Interviewer: The target is a helix-turn-helix protein from Desulfitobacterium, possibly just one domain of it.

Target sequence: MIKIDAVTIGKNITARREQLNMSIEYLAQKTGITLKRIKQIEAGEKRPNIAPLARIAWALEITIEELLTVEQTTATKVLYNIAQSHEKSTEE

Starting nanobody, numbered sequentially along the chain: QVQLQESGGGLVQAGDSLRLSCTTSGSILFVLFWGWFRQAPGEEREFGASINAIRSTEYADSVKGRFTISRDNAKNTVYLQMNSLKAEDTAVYYCAALAVPPGDDLDYSAYWGQGTQVTVSS

In silico complex, binder last:
């Protein structure tokens, strides 16, 4: 089990919101999440669960997958490291 | 229990094309990242291609321009279009995914397929 970094989630939310020229206050209003909580999420201080993340994704007009996008190089390294471990396990 | 299943492998001649598919069986909320890896006999498993949730792609140098990775999120499926196949492409091809299982949290796991054999005769 691998945790998605709260800072990464927050940065992706901030970047998309600013791309839309949306205020953080409006995002809070649109999602029904308190302004305090939205600020904590964007700052990486609070890791959202799936339900609040789904509301944020809807408000930002993108998918949850896109908000959770990890850097390509990092994801490839994770898979590669696991592939090396898997290969050793399956070799006789 | 989530499993990945590859299909589309087989025996072809050099210069031919093949299209591999890989799909999830079991409960998955979404796939964050797909990859294709390959392993020739007696060799280490090597990276081939990858695609993330915004469809940004990466390819190993040995397959660039010949292989194309794509994804269909509605079907939880990844594809590998392999053109201009060479004998050196002979390997077992594995799909892999970083995916979020059902639940409230945002944890993800790595999932691997059993592999599909691709054999390219010269």
């Amino acid at each position: 089990m691998i945790k998605i970094d709260a800072v990464t989630i927050g940065k992706n939310i901030t970047a998309r919101r600013e791309q839309l020229n949306m205020s953080i206050e409006y995002l809070a209003q649109k999602t029904g999440i308190t302004l305090k909580r939205i600020k904590q999420i964007e700052a990486g201080e609070k890791r959202p669960n799936i339900a609040p993340l789904a509301r944020i994704a809807w408000a930002l007009e993108i998918t949850i997958e896109e908000l959770l996008t990890v850097e390509q190089t990092t994801a490839t390294k994770v898979l590669y490291n696991i592939a090396q471990s898997h290969e050793k396990s399956t070799e006789e | 229990q989530v499993q990945l299943q590859e299909s589309g492998g087989g025996l072809v001649q050099a210069g031919d094309s093949l299209r591999l598919s890989c799909t999830t069986s079991g409960s998955i909320l979404f796939v964050l990242f797909w990859g294709w890896f390959r392993q020739a006999p007696g060799e280490e498993r090597e990276f081939g291609a990858s695609i993330n949730a915004i469809r940004s792609t990466e390819y190993a140098d040995s397959v660039k321009g010949r292989f194309t990775i794509s994804r269909d999120n509605a079907k939880n499926t990844v594809y590998l279009q392999m053109n201009s196949l060479k004998a050196e492409d002979t390997a077992v091809y594995y799909c892999a995914a970083l995916a979020v299982p059902p639940g409230d949290d945002l944890d993800y796991s790595a999932y691997w397929g059993q592999g599909t054999q691709v054999t390219v005769s010269s």

Designer: All structures and binding effects here are model predictions, and experiments might show something different.

Interviewer: The first step changes the binder in two places, with isoleucine in place of Leu32 in CDR1 and leucine in place of Pro101 in CDR3. What happens?

Designer: By the model, the pair is more likely to bind, and this design becomes the reference. Leu32 lies against the target's Glu65 and Leu68, while isoleucine keeps Leu68 and trades Glu65 for Ile4. Leu101 reaches the target's Met1, where proline has no lasting contact. The added hydrophobic contact may outweigh the hydrogen bonds lost from the binder's Gln39 and Asn52, but neither mutation can be credited alone.

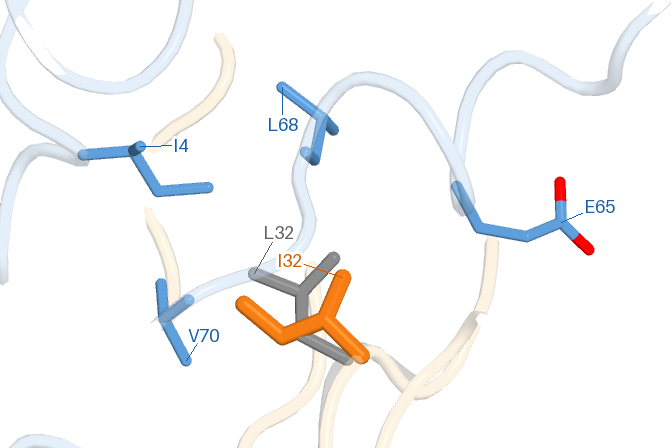
Isoleucine in place of Leu32, with the old side chain gray, the new one orange and the target's Ile4, Glu65, Leu68 and Val70 blue. Throughout, dashed lines are the polar contacts of just the one model drawn; the text goes by what most predictions agree on, which may be fewer bonds.

Interviewer: What about serine in place of Asp105, in CDR3?

Designer: Predicted binding is about as likely as before, so the reference stays. The aspartate only grazes the target's Lys3 and Asn49, and serine grazes Asn49. The negative charge seems to contribute little in this design.

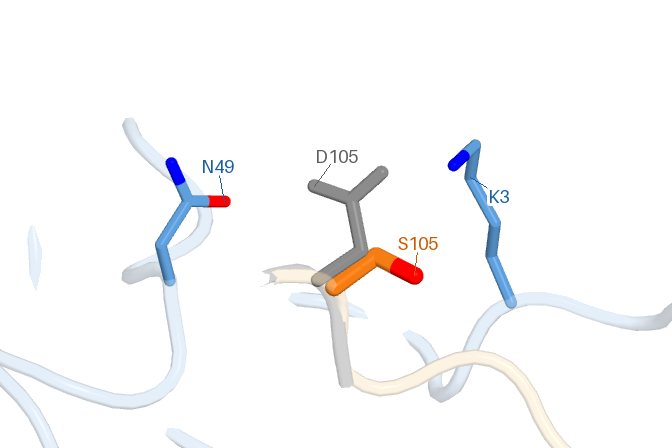
Serine in place of Asp105, with the target's Lys3 and Asn49.

Interviewer: And arginine in place of Tyr108, in the same loop?

Designer: That is far less likely to bind, by the model, and is dropped. Tyr108 forms a backbone-to-backbone hydrogen bond with the target's Ile2 and rests against Ile2 and Ile4. With arginine, the model cannot place the binder reliably. A charged side chain is probably a poor substitute for an aromatic ring on this greasy patch.

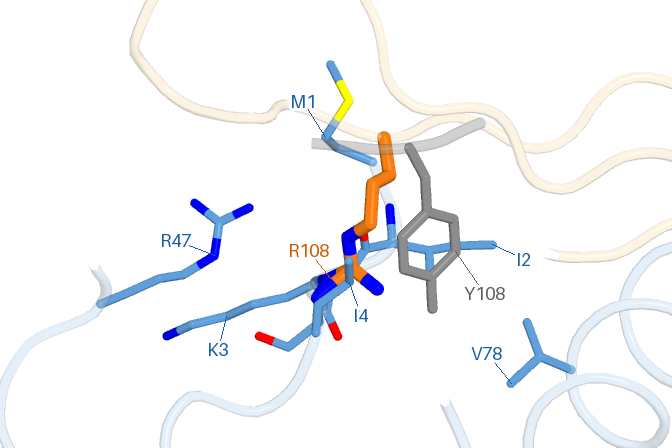
Arginine in place of Tyr108, with target residues including Ile2, Lys3, Ile4 and Arg47.

Interviewer: In CDR2, how does glutamate in place of Ala53 fare?

Designer: The model makes binding much less likely, so alanine stays. Its small methyl group sits against Glu65 on a target helix, and the mutant has no dependable binding position. Glutamate would bring bulk and negative charge close to the target's Glu65 and Glu66, so crowding and repulsion are both plausible causes.

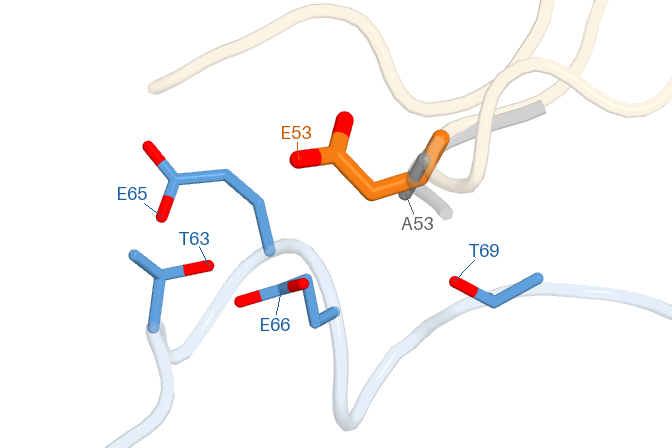
Glutamate in place of Ala53, with the target's Thr63, Glu65, Glu66 and Thr69.

Interviewer: What does aspartate in place of Ser56, also in CDR2, do?

Designer: It leaves the predicted chance of binding essentially unchanged, and is not kept. Both residues hydrogen-bond to the target's Gln72 through their backbone, which presumably explains why the side chain matters little.

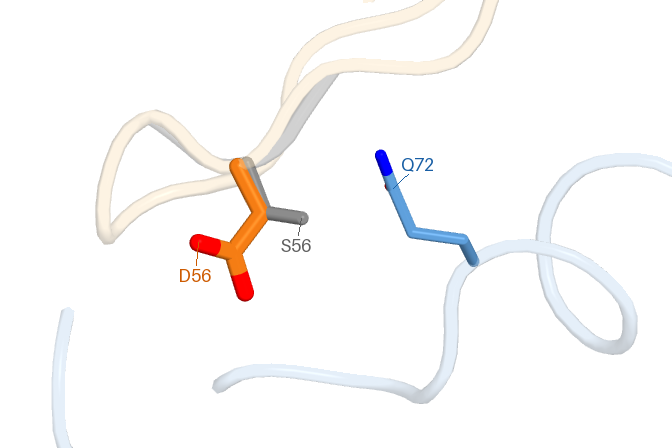
Aspartate in place of Ser56, with the target's Gln72.

Interviewer: And nearby, aspartate in place of Glu58?

Designer: By the model, binding is neither more nor less likely, and glutamate remains. Either acid only brushes the target's Gln72, so shortening it appears to cost little. Elsewhere, the binder's Phe33 gains contact with the target's Val70, while its Phe30 loses the target's Leu68.

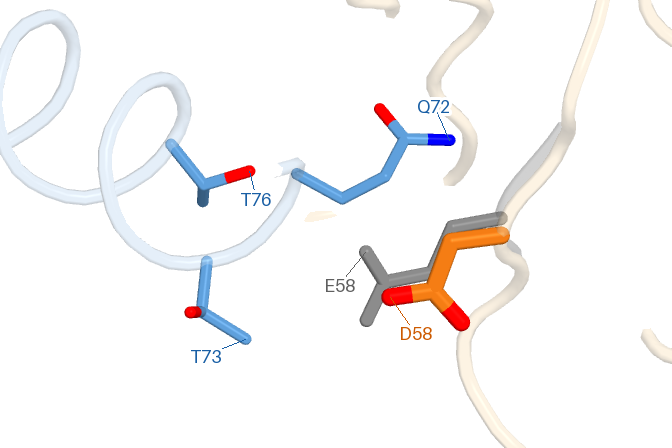
Aspartate in place of Glu58, with the target's Gln72, Thr73 and Thr76.

Interviewer: Back in CDR3, what comes of methionine in place of Leu106?

Designer: The binder is less likely to bind, by the model, so the mutation is set aside. Like leucine, methionine nestles against the target's Ile50, Leu53 and Leu68, and its backbone hydrogen-bonds to Arg47. However, the binder's Asp104 gives up its backbone bond to Ile50 and touches Met1, while the binder's Ile32 loses Leu68. The longer side chain may nudge the loop out of position.

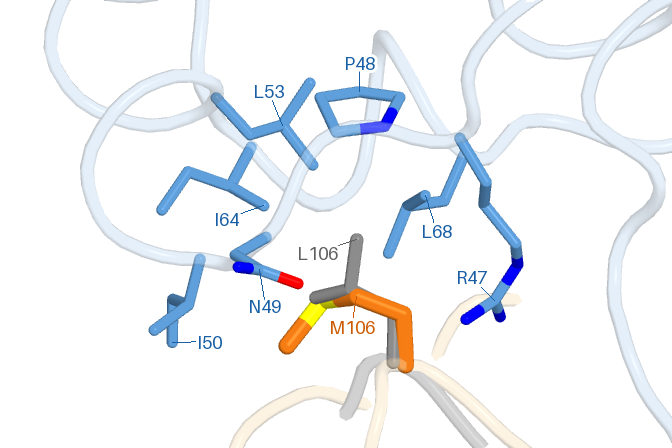
Methionine in place of Leu106, with target residues including Arg47, Ile50, Leu53 and Leu68.

Interviewer: How about isoleucine in place of Leu106?

Designer: The model finds it about equally likely to bind, and the reference holds. Isoleucine keeps the target's Ile50 and Leu68, loses Leu53, and leans on Arg47 without the backbone hydrogen bond. The binder's Ile32 shifts from Leu68 to Glu65. This design apparently tolerates a differently branched hydrophobic residue here.

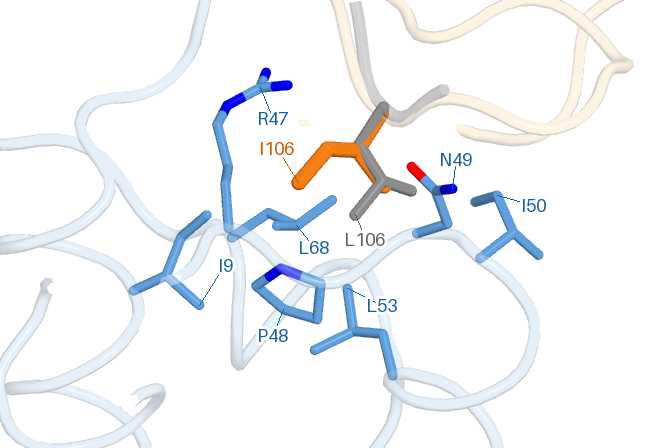
Isoleucine in place of Leu106, with target residues including Arg47, Ile50, Leu53 and Leu68.

Interviewer: The next step puts glycine in place of Ser50, in CDR2.

Designer: Binding becomes less likely in the prediction, so serine stays. Both residues make only slight contact with the target's Gln72, though the binder's Ile32 loses the target's Leu68. The direct contacts don't explain the decline, but serine may help support the binder's own structure.

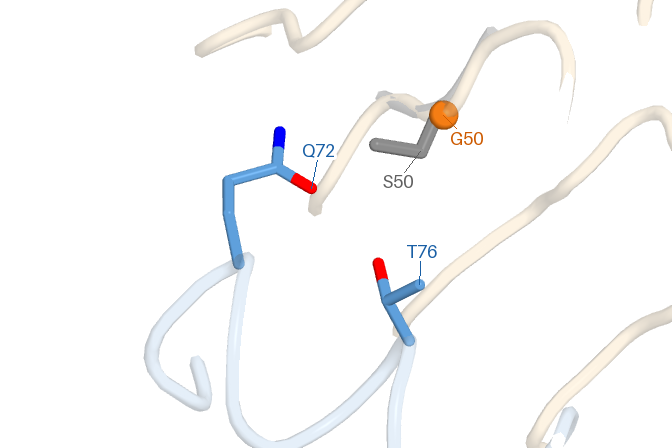
Glycine in place of the binder's Ser50, with the target's Gln72 and Thr76.

Interviewer: What happens with threonine in place of Leu106?

Designer: This one is more likely to bind, by the model, and becomes the reference. Threonine keeps contact with the target's Ile50 and Leu68, and its side chain hydrogen-bonds to Arg47, where leucine uses its backbone. It no longer reaches Leu53, and the binder's Ile32 loses Leu68. Having both a methyl and a hydroxyl probably suits a spot where hydrophobic residues meet an arginine.

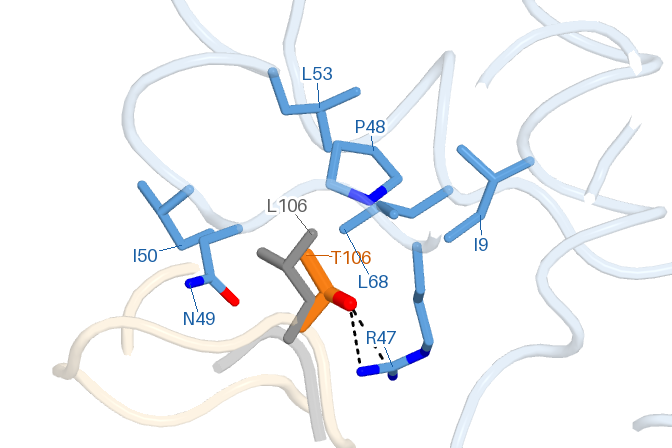
Threonine in place of Leu106, with target residues including Arg47, Ile50, Leu53 and Leu68.

Interviewer: Now serine in place of Thr57 in CDR2, together with lysine in place of Tyr108 in CDR3?

Designer: Together they are far less likely to bind, by the model, and neither is kept. No reliable arrangement of the complex emerges. In the reference, Thr57 hardly meets the target's Gln72, whereas Tyr108 holds Ile2 and Ile4. The earlier arginine result makes lysine the likelier cause, although this step cannot separate the two.

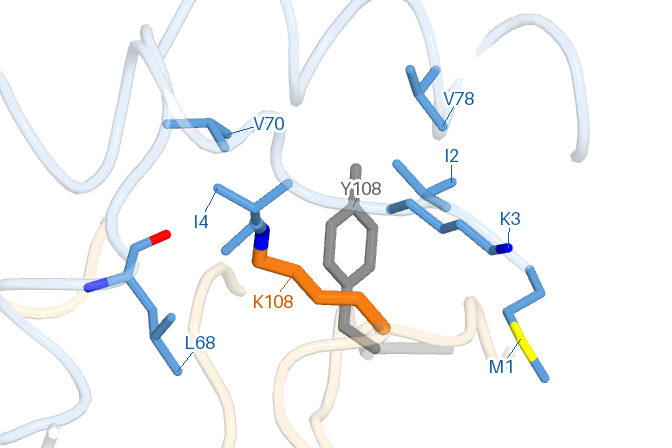
Lysine in place of Tyr108, with target residues including Ile2, Ile4, Leu68 and Val78.

Interviewer: What about phenylalanine in place of Asp104, in CDR3?

Designer: The model rates it more likely to bind, and it is carried forward as the reference. Asp104's backbone bond to the target's Ile50 gives way to phenylalanine resting on Met1, a natural hydrophobic partner. The neighboring Asp105 now touches the target's Asn49 and hydrogen-bonds to the backbone of Ile50.

The binder's Ile32 also swaps Ile4 for Glu65, its Leu29 leaves Ile50, and its Arg45 loses a backbone bond to the target's Tyr80. The gain may therefore reflect the wider rearrangement as well as the ring itself.

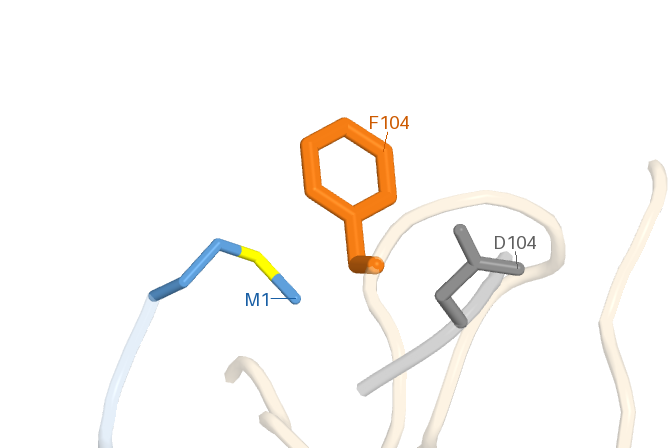
Phenylalanine in place of Asp104, with the target's Met1 and the old binder laid onto the new pose.

Interviewer: And arginine in place of Ser56?

Designer: Predicted binding is no more or less likely, so the reference stands. By now serine has no persistent contact with the target, and arginine finds none either, although the binder's Phe37 picks up the target's Thr76. With the aspartate result, this suggests that position 56 accepts either charge.

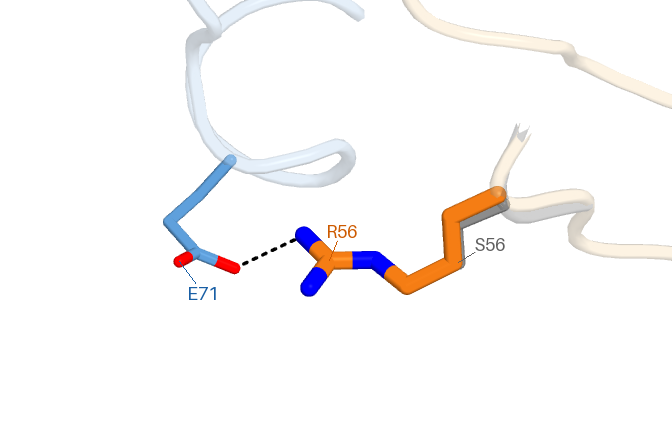
Arginine in place of Ser56, with the target's Glu71.

Interviewer: Returning to CDR1, how does valine in place of Ile32 do?

Designer: It is less likely to bind, by the model, and isoleucine is retained. Isoleucine presses against the target's Glu65, while valine, one carbon smaller, only skims Glu65 and Leu68. The binder's Asp107 also loses close contact with the target's Ile2 and Lys3, and gains for the binder's Phe37 and Ala53 don't compensate. Valine seems too short to fill the space.

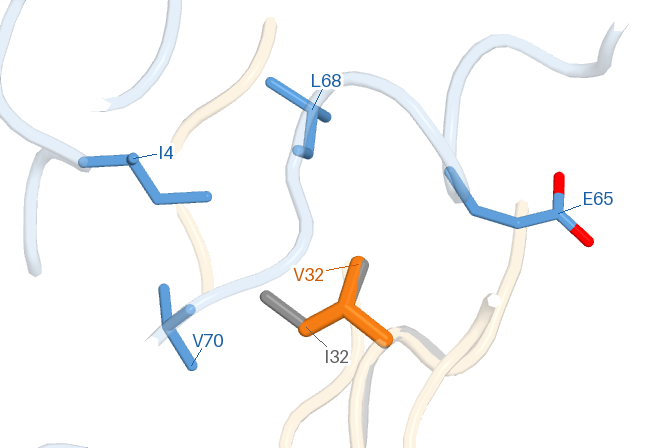
Valine in place of Ile32, with the target's Ile4, Glu65, Leu68 and Val70.

Interviewer: What does leucine in place of Asp105 bring?

Designer: A lower predicted chance of binding, so aspartate stays. In this reference, Asp105 forms a salt bridge with the target's Arg47, touches Asn49 and Ile50, and hydrogen-bonds to the Ile50 backbone. Leucine's side chain can make neither polar interaction and scarcely reaches Asn49 or Ile50. The binder's Phe104 and Thr106 gain backbone bonds, but Phe104 leaves Met1.

Serine was tolerated here earlier, when the aspartate was barely engaged. The position appears to have become important as the loop rearranged.

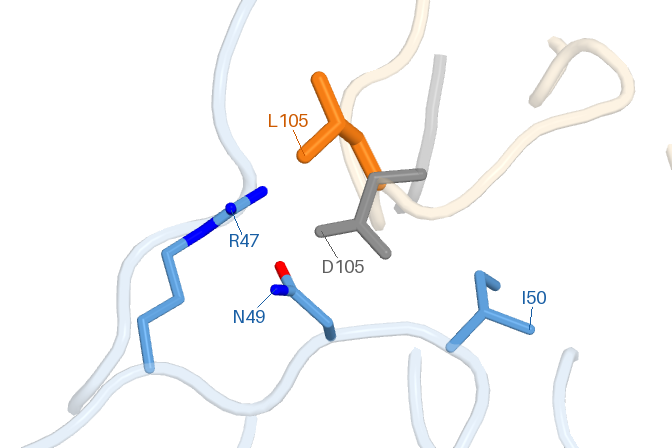
Leucine in place of Asp105, with the target's Arg47, Asn49 and Ile50.

Interviewer: And asparagine in place of Ile32, combined with tyrosine in place of Asp105?

Designer: By the model, the combination is less likely to bind, and the reference is unchanged. Asn32 leaves the target's Glu65, touches Val70 and hydrogen-bonds to the backbones of Leu68 and Val70. Tyr105 still touches the target's Ile50, but the aspartate's salt bridge and hydrogen bond are gone. The binder's Thr106 and Tyr108 find new contacts, while Phe30, Ala53 and Thr106 lose old ones. Either mutation could be responsible.

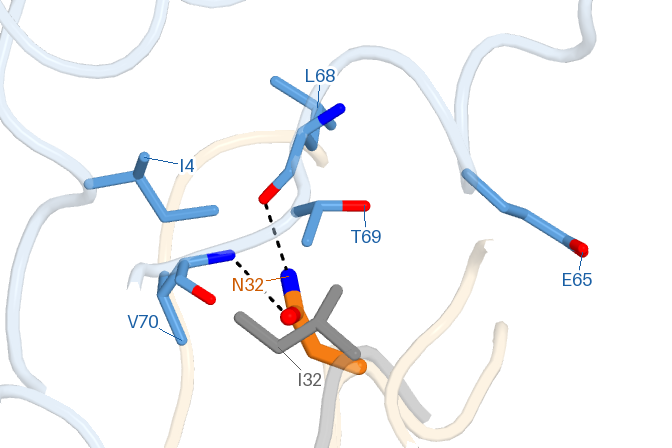
Asparagine in place of Ile32, with target residues including Glu65, Leu68 and Val70.

Interviewer: How about isoleucine in place of Thr106?

Designer: The model makes that far less likely to bind, so threonine stays. Isoleucine touches the target's Arg47, Ile50, Leu53 and Leu68, but has no hydroxyl to bond with Arg47. The binder's Phe104 loses Met1, and its Asp105 loses Asn49 and the bond to Ile50, despite new contacts for Phe37, Phe47 and Asn52. Isoleucine matched leucine earlier, but this rearranged loop seems to depend on the smaller, polar threonine.

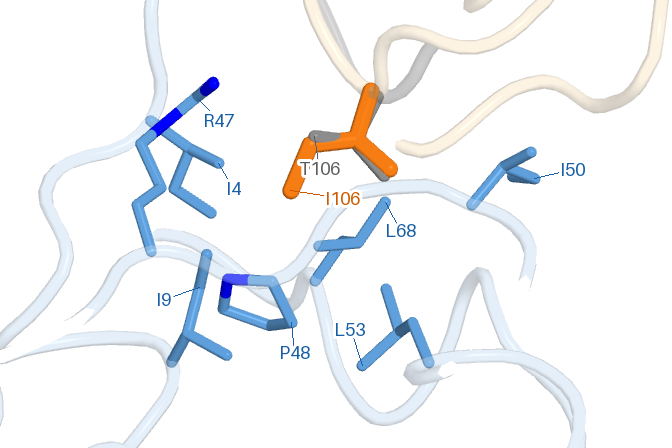
Isoleucine in place of Thr106, with target residues including Arg47, Ile50, Leu53 and Leu68.

Interviewer: And alanine in place of Ser50?

Designer: Binding is much less likely, by the model, and serine is kept. Both residues only graze the target's Gln72, so the contacts don't account for it. Glycine and alanine both lack serine's hydroxyl, which may have a structural role within the binder.

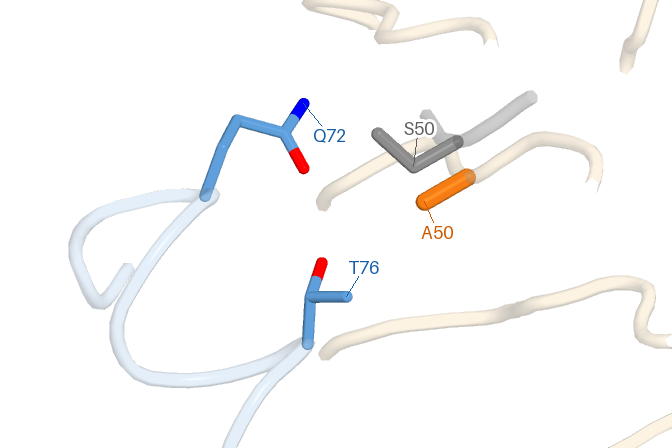
Alanine in place of the binder's Ser50, with the target's Gln72 and Thr76.

Interviewer: Which design comes out best overall?

Designer: The one carrying Ile32, Leu101, Phe104 and Thr106. By the model it is far more likely to bind than the starting nanobody, though confidence in its interface is only moderate.

Final sequence: QVQLQESGGGLVQAGDSLRLSCTTSGSILFVIFWGWFRQAPGEEREFGASINAIRSTEYADSVKGRFTISRDNAKNTVYLQMNSLKAEDTAVYYCAALAVLPGFDTDYSAYWGQGTQVTVSS

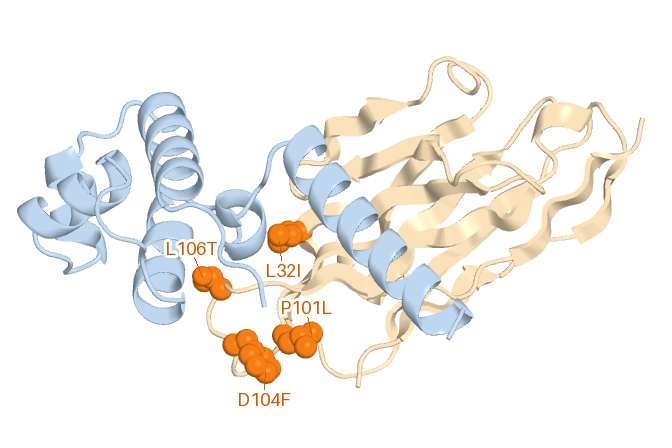
The final complex, with the target pale blue, the binder pale orange and the side chains that differ from the start as orange spheres.

Interviewer: So what does this target want from a binder?

Designer: The predictions favor a CDR3 that mixes hydrophobic and polar contacts. Aromatic rings at 104 and 108 cover the target's Met1, Ile2 and Ile4. Aspartates at 105 and 107 pair with the target's Arg47, with 107 also reaching Lys3, and threonine at 106 bonds to Arg47 while touching Ile50 and Leu68.

Along the target's helices, they favor isoleucine over valine at binder position 32 and a small alanine at 53, both against Glu65. The binder's Phe30 covers Ile64 and Leu68, and its Phe33, Phe37, Leu98 and Trp112 gather around the target's Leu79, though none of these is tested by mutation. Binder positions 56 and 58 tolerate the changes tried.

The predictions argue against positive charge at binder position 108, glutamate at 53 and removing the hydroxyl at 50. Once Phe104 is present, they also argue against trading the polar residues at 105 and 106 for purely hydrophobic ones.